# Shaping an antibody interface against an anti-anti-sigma factor

The target was an anti-anti-sigma factor from Colwelliaceae, or possibly one domain of it. Its binding site combined largely hydrophobic helical surfaces with neighboring loops. The binder was an antibody Fv.

Target sequence: MTVSRRISPDGKELVIAIDARFDFSLHQLFRDAYTSITTQDLSYVLDLSKTEYMDSSALGMILLLKDHVQLYAGQLTISKPSETVRKILEIAQFQRLMTIE

Starting Fv: VH: EVQLLESGGGLVQPGGSLRLSCAASGFIFSFSFMSWVRQAPGKGLEWVSSILVSTGVTYYADSVKGRFTISRDNSKNTLYLQMNSLRAEDTAVYYCARLILHQKPISVSMDVWGQGTTVTVSS VL: QAVLTQPASLSASPGASASLTCTLRSGINVGDYGIYWYQQKPGSPPQYLLRYYSDSDKQQGSGVPSRFSGSKDASANAGILLISGLQSEDEADYYCMISDFQGIVFGGGTKLTVL

Here is the predicted structure of the unmutated complex.
Amino acid sequence: MTVSRRISPDGKELVIAIDARFDFSLHQLFRDAYTSITTQDLSYVLDLSKTEYMDSSALGMILLLKDHVQLYAGQLTISKPSETVRKILEIAQFQRLMTIE
Amino acid sequence: EVQLLESGGGLVQPGGSLRLSCAASGFIFSFSFMSWVRQAPGKGLEWVSSILVSTGVTYYADSVKGRFTISRDNSKNTLYLQMNSLRAEDTAVYYCARLILHQKPISVSMDVWGQGTTVTVSS
Amino acid sequence: QAVLTQPASLSASPGASASLTCTLRSGINVGDYGIYWYQQKPGSPPQYLLRYYSDSDKQQGSGVPSRFSGSKDASANAGILLISGLQSEDEADYYCMISDFQGIVFGGGTKLTVL
């Protein structure tokens, strides 16, 4: 299980990627990926392309990220969730709160 | 130790209202998925309502839709069920339960239950 | 037409096995569902026993003895709870359940008597 962070080639996106399991065991690593970032108007991408599992705690953790992003006038996009993860996000109505691609 | 404790049950006339509470401890309530399940005297289990505590997204059984409202207060680690327009068939023991999400198929189970609080709707 | 049907009662002897069925209505297929089982003793709340989807995708509840197991009978469109080595404390009501995020359905329950 891992959380990684990178800046996009154009410097305008912060990408946070989640490997394998997105559950409460990642809570501190996930928070540490964004809480020190105070840049205004930054685009955040949560890359779920390698995420195989997601539970209800992960939904709450994504909402905390969304709150941080909004505090600094940014945007949040969830990128490339699997069919199963996408369905969980849609059942929780996350498409009403953020962009899911 | 995960614990759930219901309160607020009692005797009420048809058409009346009650608010049930469920005090939660031993887990992170604000990240949880929670539900109410009821059991009429001598009868089986009936799911009532669920809430994704973090998002506030709610779900209701058809039998209570429009009359019951599930809610929570994260600062108090407390789940609520506001019951309005009560009917005799709402008479039951009301349990709160924690839901666990499963991936294949996407579904939920109830891994921890409270002891229940009794609601009696009678003239 | 109930979504899940369970026999109202079942009796079995101590040390024997009990096979409790949970039949899905026509129009839905047991192969598509995780089947969840709960035990309830008189005066107590239900307790989670186990989940069965397939032999590779099943889960025992915390502290639940291995003599409790789940399976499916596809030809009968049913989930099965098997309790082997029956003990007197297994006398209880047993509920099956299926769910998704948006809705949860219980069976009517089976009262197991251990003679």

Binder residues are marked HC (heavy chain) or LC (light chain), and unmarked residues belong to the target. Numbering runs sequentially along each chain. All structures and outcomes came from prediction, and binding was never measured.

In the starting model, CDR-H1 lay against F24, H27 and the helix containing G60. CDR-H2 reached L59, L63 and the stretch from I91 to F94. CDR-H3 bridged the Y53 loop and the helix containing I88, while CDR-L3 met I91. Each candidate was built from, and compared with, the best design so far, called the incumbent.

## 1. HC S32H

The swap HC S32H, in CDR-H1, was predicted to be deleterious. Histidine, like serine, only grazed S56. Hydrogen bonds appeared from HC F31 to the S57 backbone and from HC Q103 to the E52 backbone, so the contacts did not explain the setback.

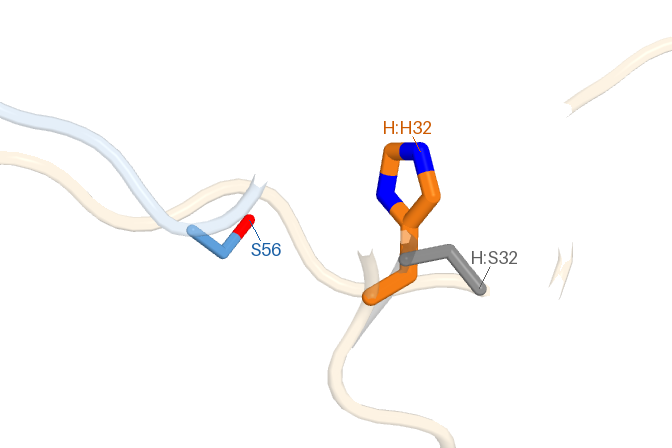
HC S32H beside S56, with the old side chain in gray, the new one in orange and the target in blue. Here and below, any dashes link polar atoms that lie close in one sampled model; the text goes by what most predictions agree on, which may be fewer bonds.

## 2. HC I100R

In CDR-H3, HC I100R was predicted to be neutral and was not kept. Neither side chain made a lasting target contact, which probably explained why a charge was tolerated.

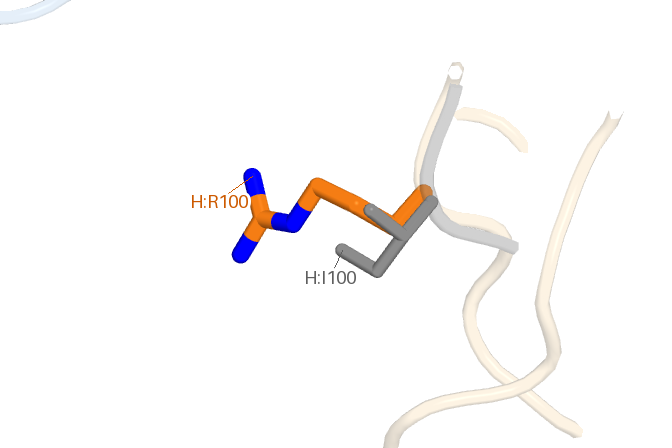
HC I100R, with no target residue near enough to draw.

## 3. HC Q103F

Predicted affinity decreased sharply with HC Q103F, in CDR-H3. Glutamine had rested against Y53 and T84 and hydrogen-bonded to the M54 backbone. With phenylalanine, the binder could not be placed reliably. The rigid ring could not form that bond and may have fitted poorly.

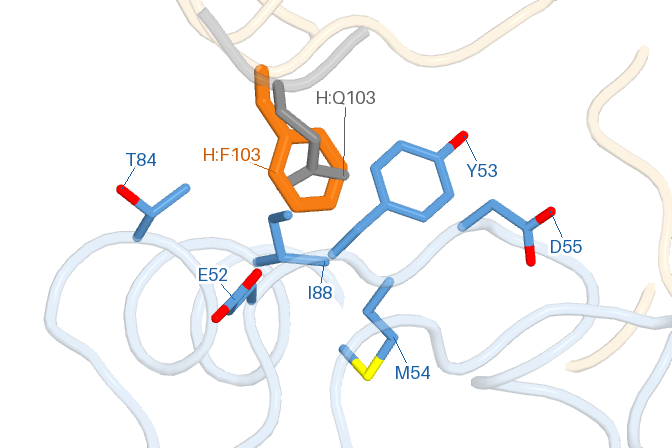
HC Q103F among E52, Y53, M54, D55, T84 and I88.

## 4. HC S54I

HC S54I, in CDR-H2, was computed to be unfavorable. Serine had skimmed S56, L59, G60 and L63. Isoleucine pressed against the last three, but neighboring HC T55 lost its contact with L63. The added bulk may have displaced useful packing.

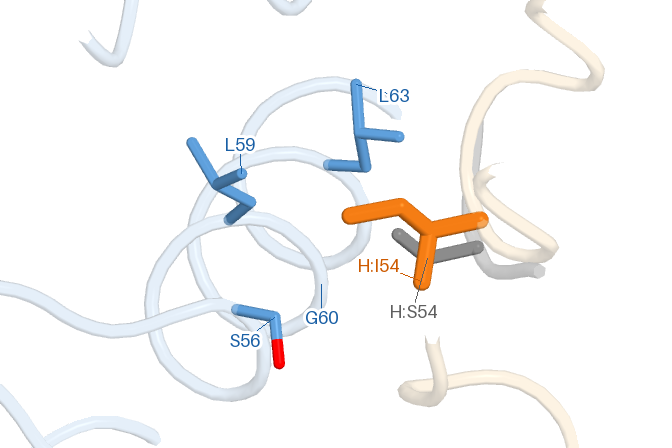
HC S54I facing S56, L59, G60 and L63.

## 5. HC Q103W

HC Q103W was predicted to destabilize the complex severely. Glutamine's contacts with Y53, M54 and T84 gave way to an uncertain binding geometry. Together with the phenylalanine result, this suggested that the site accommodated aromatic rings poorly.

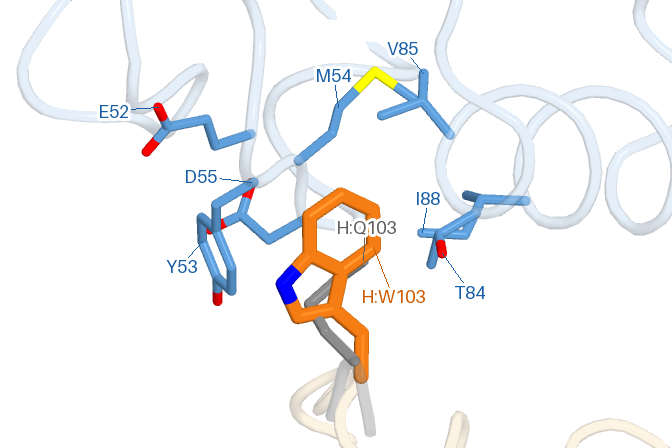
HC Q103W near Y53, M54, T84, V85 and I88.

## 6. HC S32F

With HC S32F, predicted affinity decreased. The ring brushed S56 just as serine had, and HC Q103 gained a hydrogen bond to the E52 backbone. Neither observation explained the loss, although extra bulk might have strained CDR-H1.

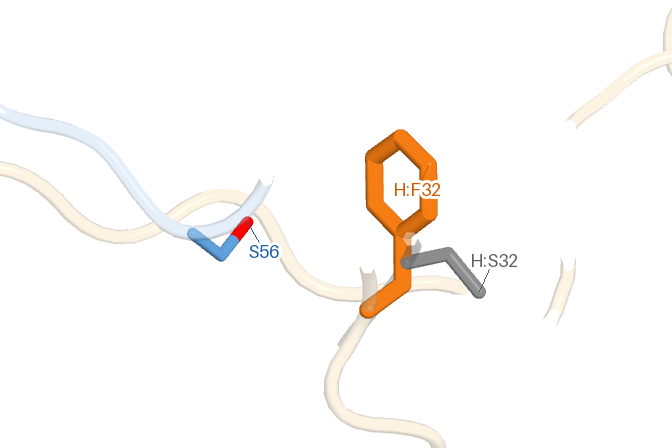
HC S32F next to S56.

## 7. LC F101V

The CDR-L3 swap LC F101V was predicted to be neutral, leaving the incumbent in place. Both side chains leaned on I91, so this hydrophobic contact apparently did not require a ring.

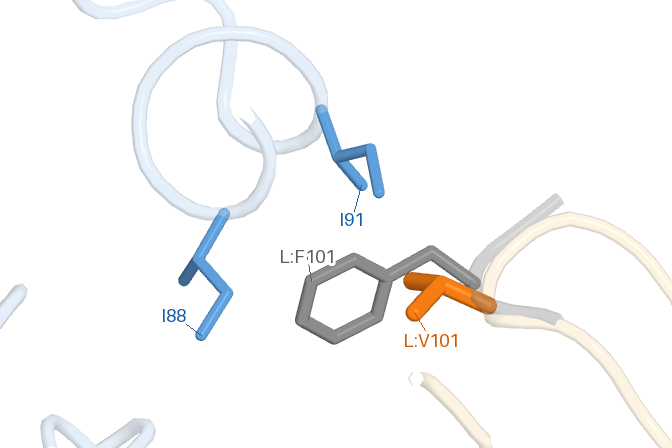
LC F101V alongside I88 and I91.

## 8. HC F31L and HC G56N

Combining HC F31L in CDR-H1 with HC G56N in CDR-H2 left predicted affinity about unchanged, and neither was kept. Phenylalanine had covered F24, H27, S57, G60, M61 and L64, with a backbone hydrogen bond to S56. Leucine retained only F24, S57 and G60.

New contacts may have compensated: HC F33 reached S56 and L59, and HC V53 reached L63. HC position 56 had no stable target contact before or after.

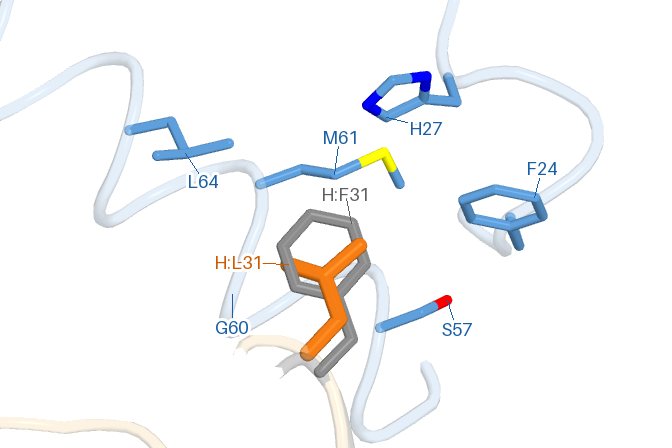
HC F31L against F24, H27, S57, G60, M61 and L64.

## 9. HC S32A

HC S32A was predicted to be neutral and was set aside. Alanine preserved the faint contact with S56, suggesting that the serine hydroxyl contributed little.

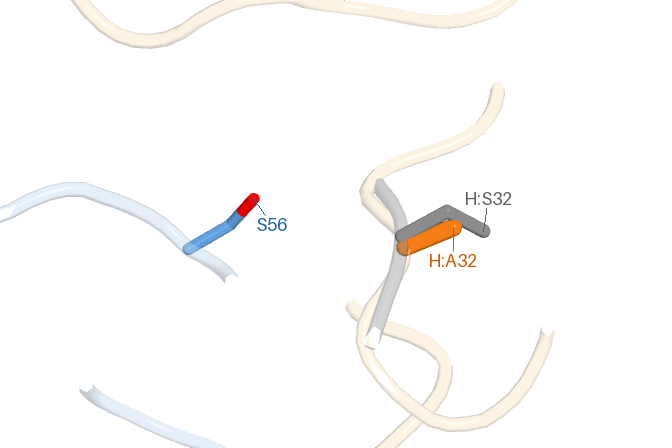
HC S32A close to S56.

## 10. HC L101N and HC Q103G

The CDR-H3 pair HC L101N and HC Q103G was computed to be highly unfavorable. Leucine had contacted D55 and I88, and glutamine Y53, M54 and T84, but this candidate gave no dependable model of the complex. Lost packing and a more mobile loop were plausible causes, though the swaps could not be judged separately.

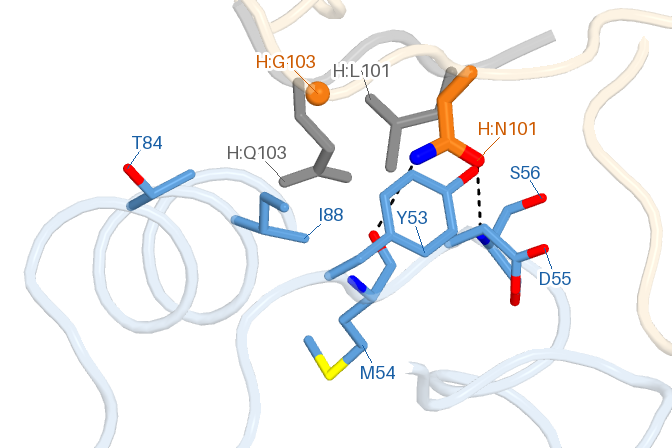
HC L101N and HC Q103G with Y53, M54, D55, S56, T84 and I88.

## 11. HC F31V and HC Y59M

Together, HC F31V and the CDR-H2 swap HC Y59M were predicted to be strongly deleterious. They removed both the ring that lay across F24 and the G60 helix and the hydroxyl that bonded to the I91 backbone. The binder's placement became uncertain, and neither swap could be blamed alone.

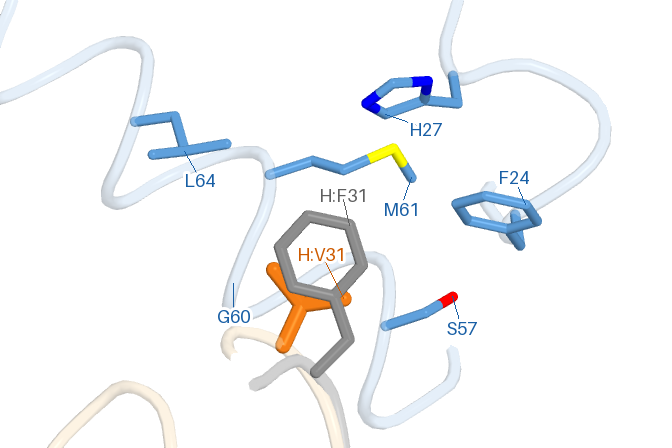
HC F31V near F24, H27, S57, G60, M61 and L64.

## 12. HC T55N

HC T55N, in CDR-H2, was predicted to stabilize the complex, and this candidate replaced the starting design as incumbent. Threonine had contacted L63 and F94. Asparagine kept L63, gave up F94 and hydrogen-bonded to the A92 backbone. Its amide reached farther than threonine's hydroxyl, and the new bond probably outweighed the lost packing.

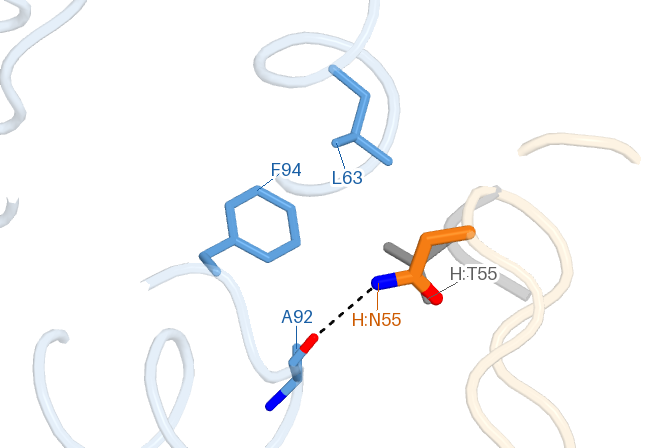
HC T55N with L63, A92 and F94.

## 13. HC S32N

On the new incumbent, HC S32N was computed to be unfavorable. Contact with S56 stayed marginal, while HC L52 gained packing against L59, so the contacts offered no clear cause. As with histidine and phenylalanine, size may have been the difficulty.

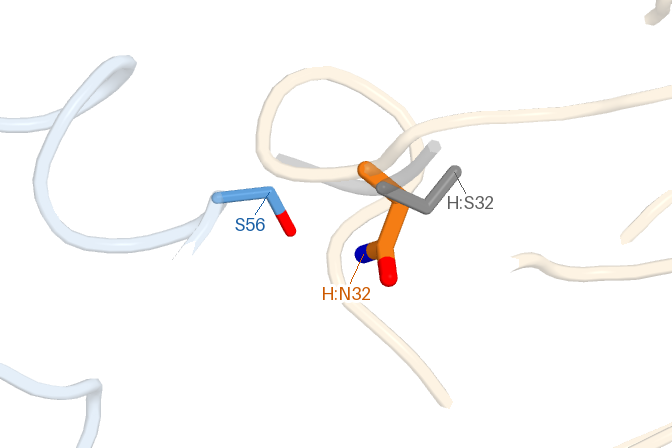
HC S32N beside S56.

## 14. HC S32A

Tried again with HC T55N present, HC S32A was still predicted to be neutral and was not adopted. Alanine grazed S56 as serine had, and HC L52 gained contact with L59. The position appeared to tolerate small residues, whether polar or not.

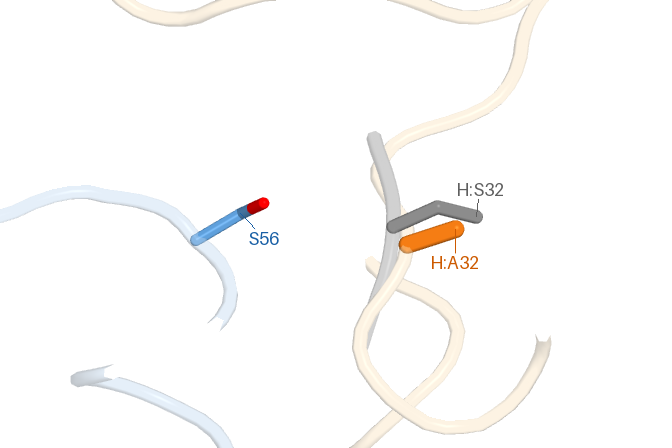
HC S32A and nearby S56.

## 15. HC F31I

HC F31I caused a large decrease in predicted affinity. Isoleucine kept F24, G60 and L64 but lost H27, S57, M61 and the backbone hydrogen bond to S56. HC F33 and HC L101 gained contact with S56, and HC Q103 bonded to the E52 backbone, without rescuing the candidate.

Leucine had been tolerated alongside HC G56N, so losing the ring was probably only part of the cause. Branching next to the backbone, shared by isoleucine and valine, may have suited this position poorly.

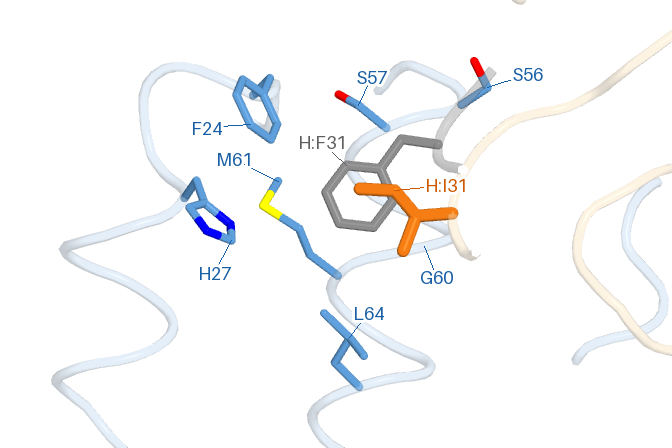
HC F31I facing F24, H27, S56, S57, G60, M61 and L64.

## 16. HC Q103M and LC F101M

Predicted affinity increased with HC Q103M and LC F101M, and both joined HC T55N in the incumbent. HC M103 gave up glutamine's hydrogen bond but extended its packing from Y53 and T84 to include E52, M54 and I88. LC M101 kept I91 and added I88, while HC Y59 and LC Q102 also settled against I91.

Flexible, unbranched methionine could plausibly follow a surface that rings at HC position 103 could not. Since the swaps came together, neither could take sole credit.

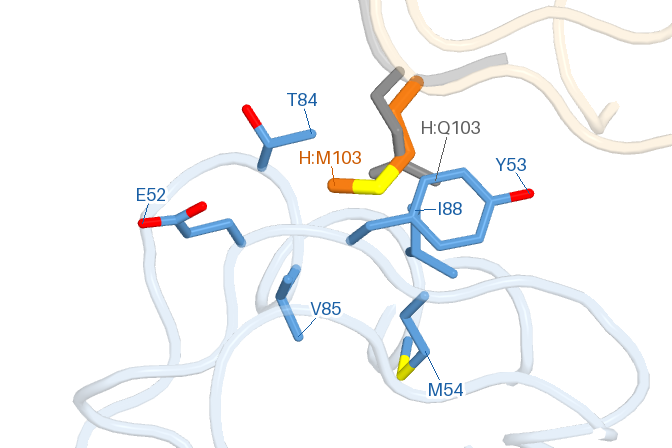
HC Q103M among E52, Y53, M54, T84, V85 and I88.

## 17. HC Y59F

HC Y59F was predicted to be beneficial and was carried forward. Removing the hydroxyl ended the hydrogen bond to the I91 backbone, but the ring stayed against I91. No new contact explained the gain. One possibility was that the bond had not repaid the cost of stripping water from the hydroxyl.

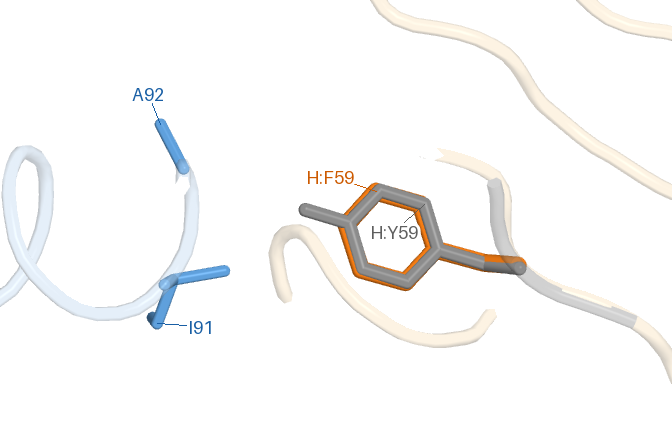
HC Y59F next to I91 and A92.

## The resulting design

The best design carried HC T55N, HC Y59F, HC Q103M and LC F101M. It was computed to be far more favorable than the starting Fv, and its interface was modelled with confidence.

Final Fv: VH: EVQLLESGGGLVQPGGSLRLSCAASGFIFSFSFMSWVRQAPGKGLEWVSSILVSNGVTFYADSVKGRFTISRDNSKNTLYLQMNSLRAEDTAVYYCARLILHMKPISVSMDVWGQGTTVTVSS VL: QAVLTQPASLSASPGASASLTCTLRSGINVGDYGIYWYQQKPGSPPQYLLRYYSDSDKQQGSGVPSRFSGSKDASANAGILLISGLQSEDEADYYCMISDMQGIVFGGGTKLTVL

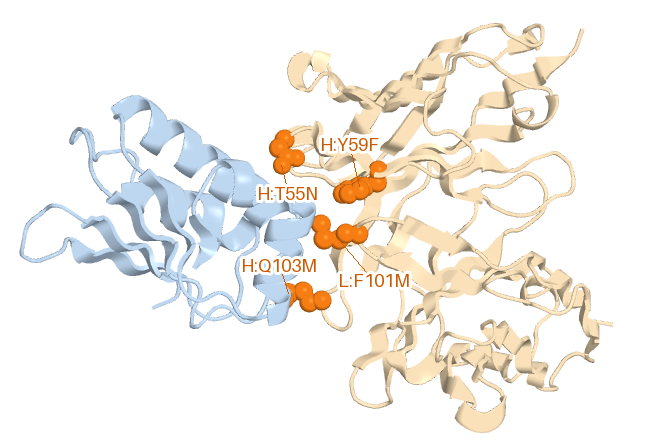
The whole complex, with the target in pale blue, the binder in pale orange and the changed side chains as orange spheres.

## What this target wants from a binder

The predictions favored broad hydrophobic packing supported by selected hydrogen bonds. In CDR-H1, HC F31 gave the widest coverage of F24, H27 and the G60 helix, with HC I28 also on F24. In CDR-H2, they favored an amide at HC position 55 for the A92 backbone and a ring without a hydroxyl at HC position 59 for I91. Methionines at HC position 103 and LC position 101 were favored as a pair around I88. HC L52, HC V57, HC L101 and HC I106 supplied further nonpolar packing, although none was varied alone.

The predictions argued against aromatic rings at HC position 103, isoleucine and perhaps valine at HC position 31, and giving up HC L101 and HC Q103 together for asparagine and glycine. They also favored keeping the lightly touching positions small: serine or alanine at HC position 32, and serine over isoleucine at HC position 54.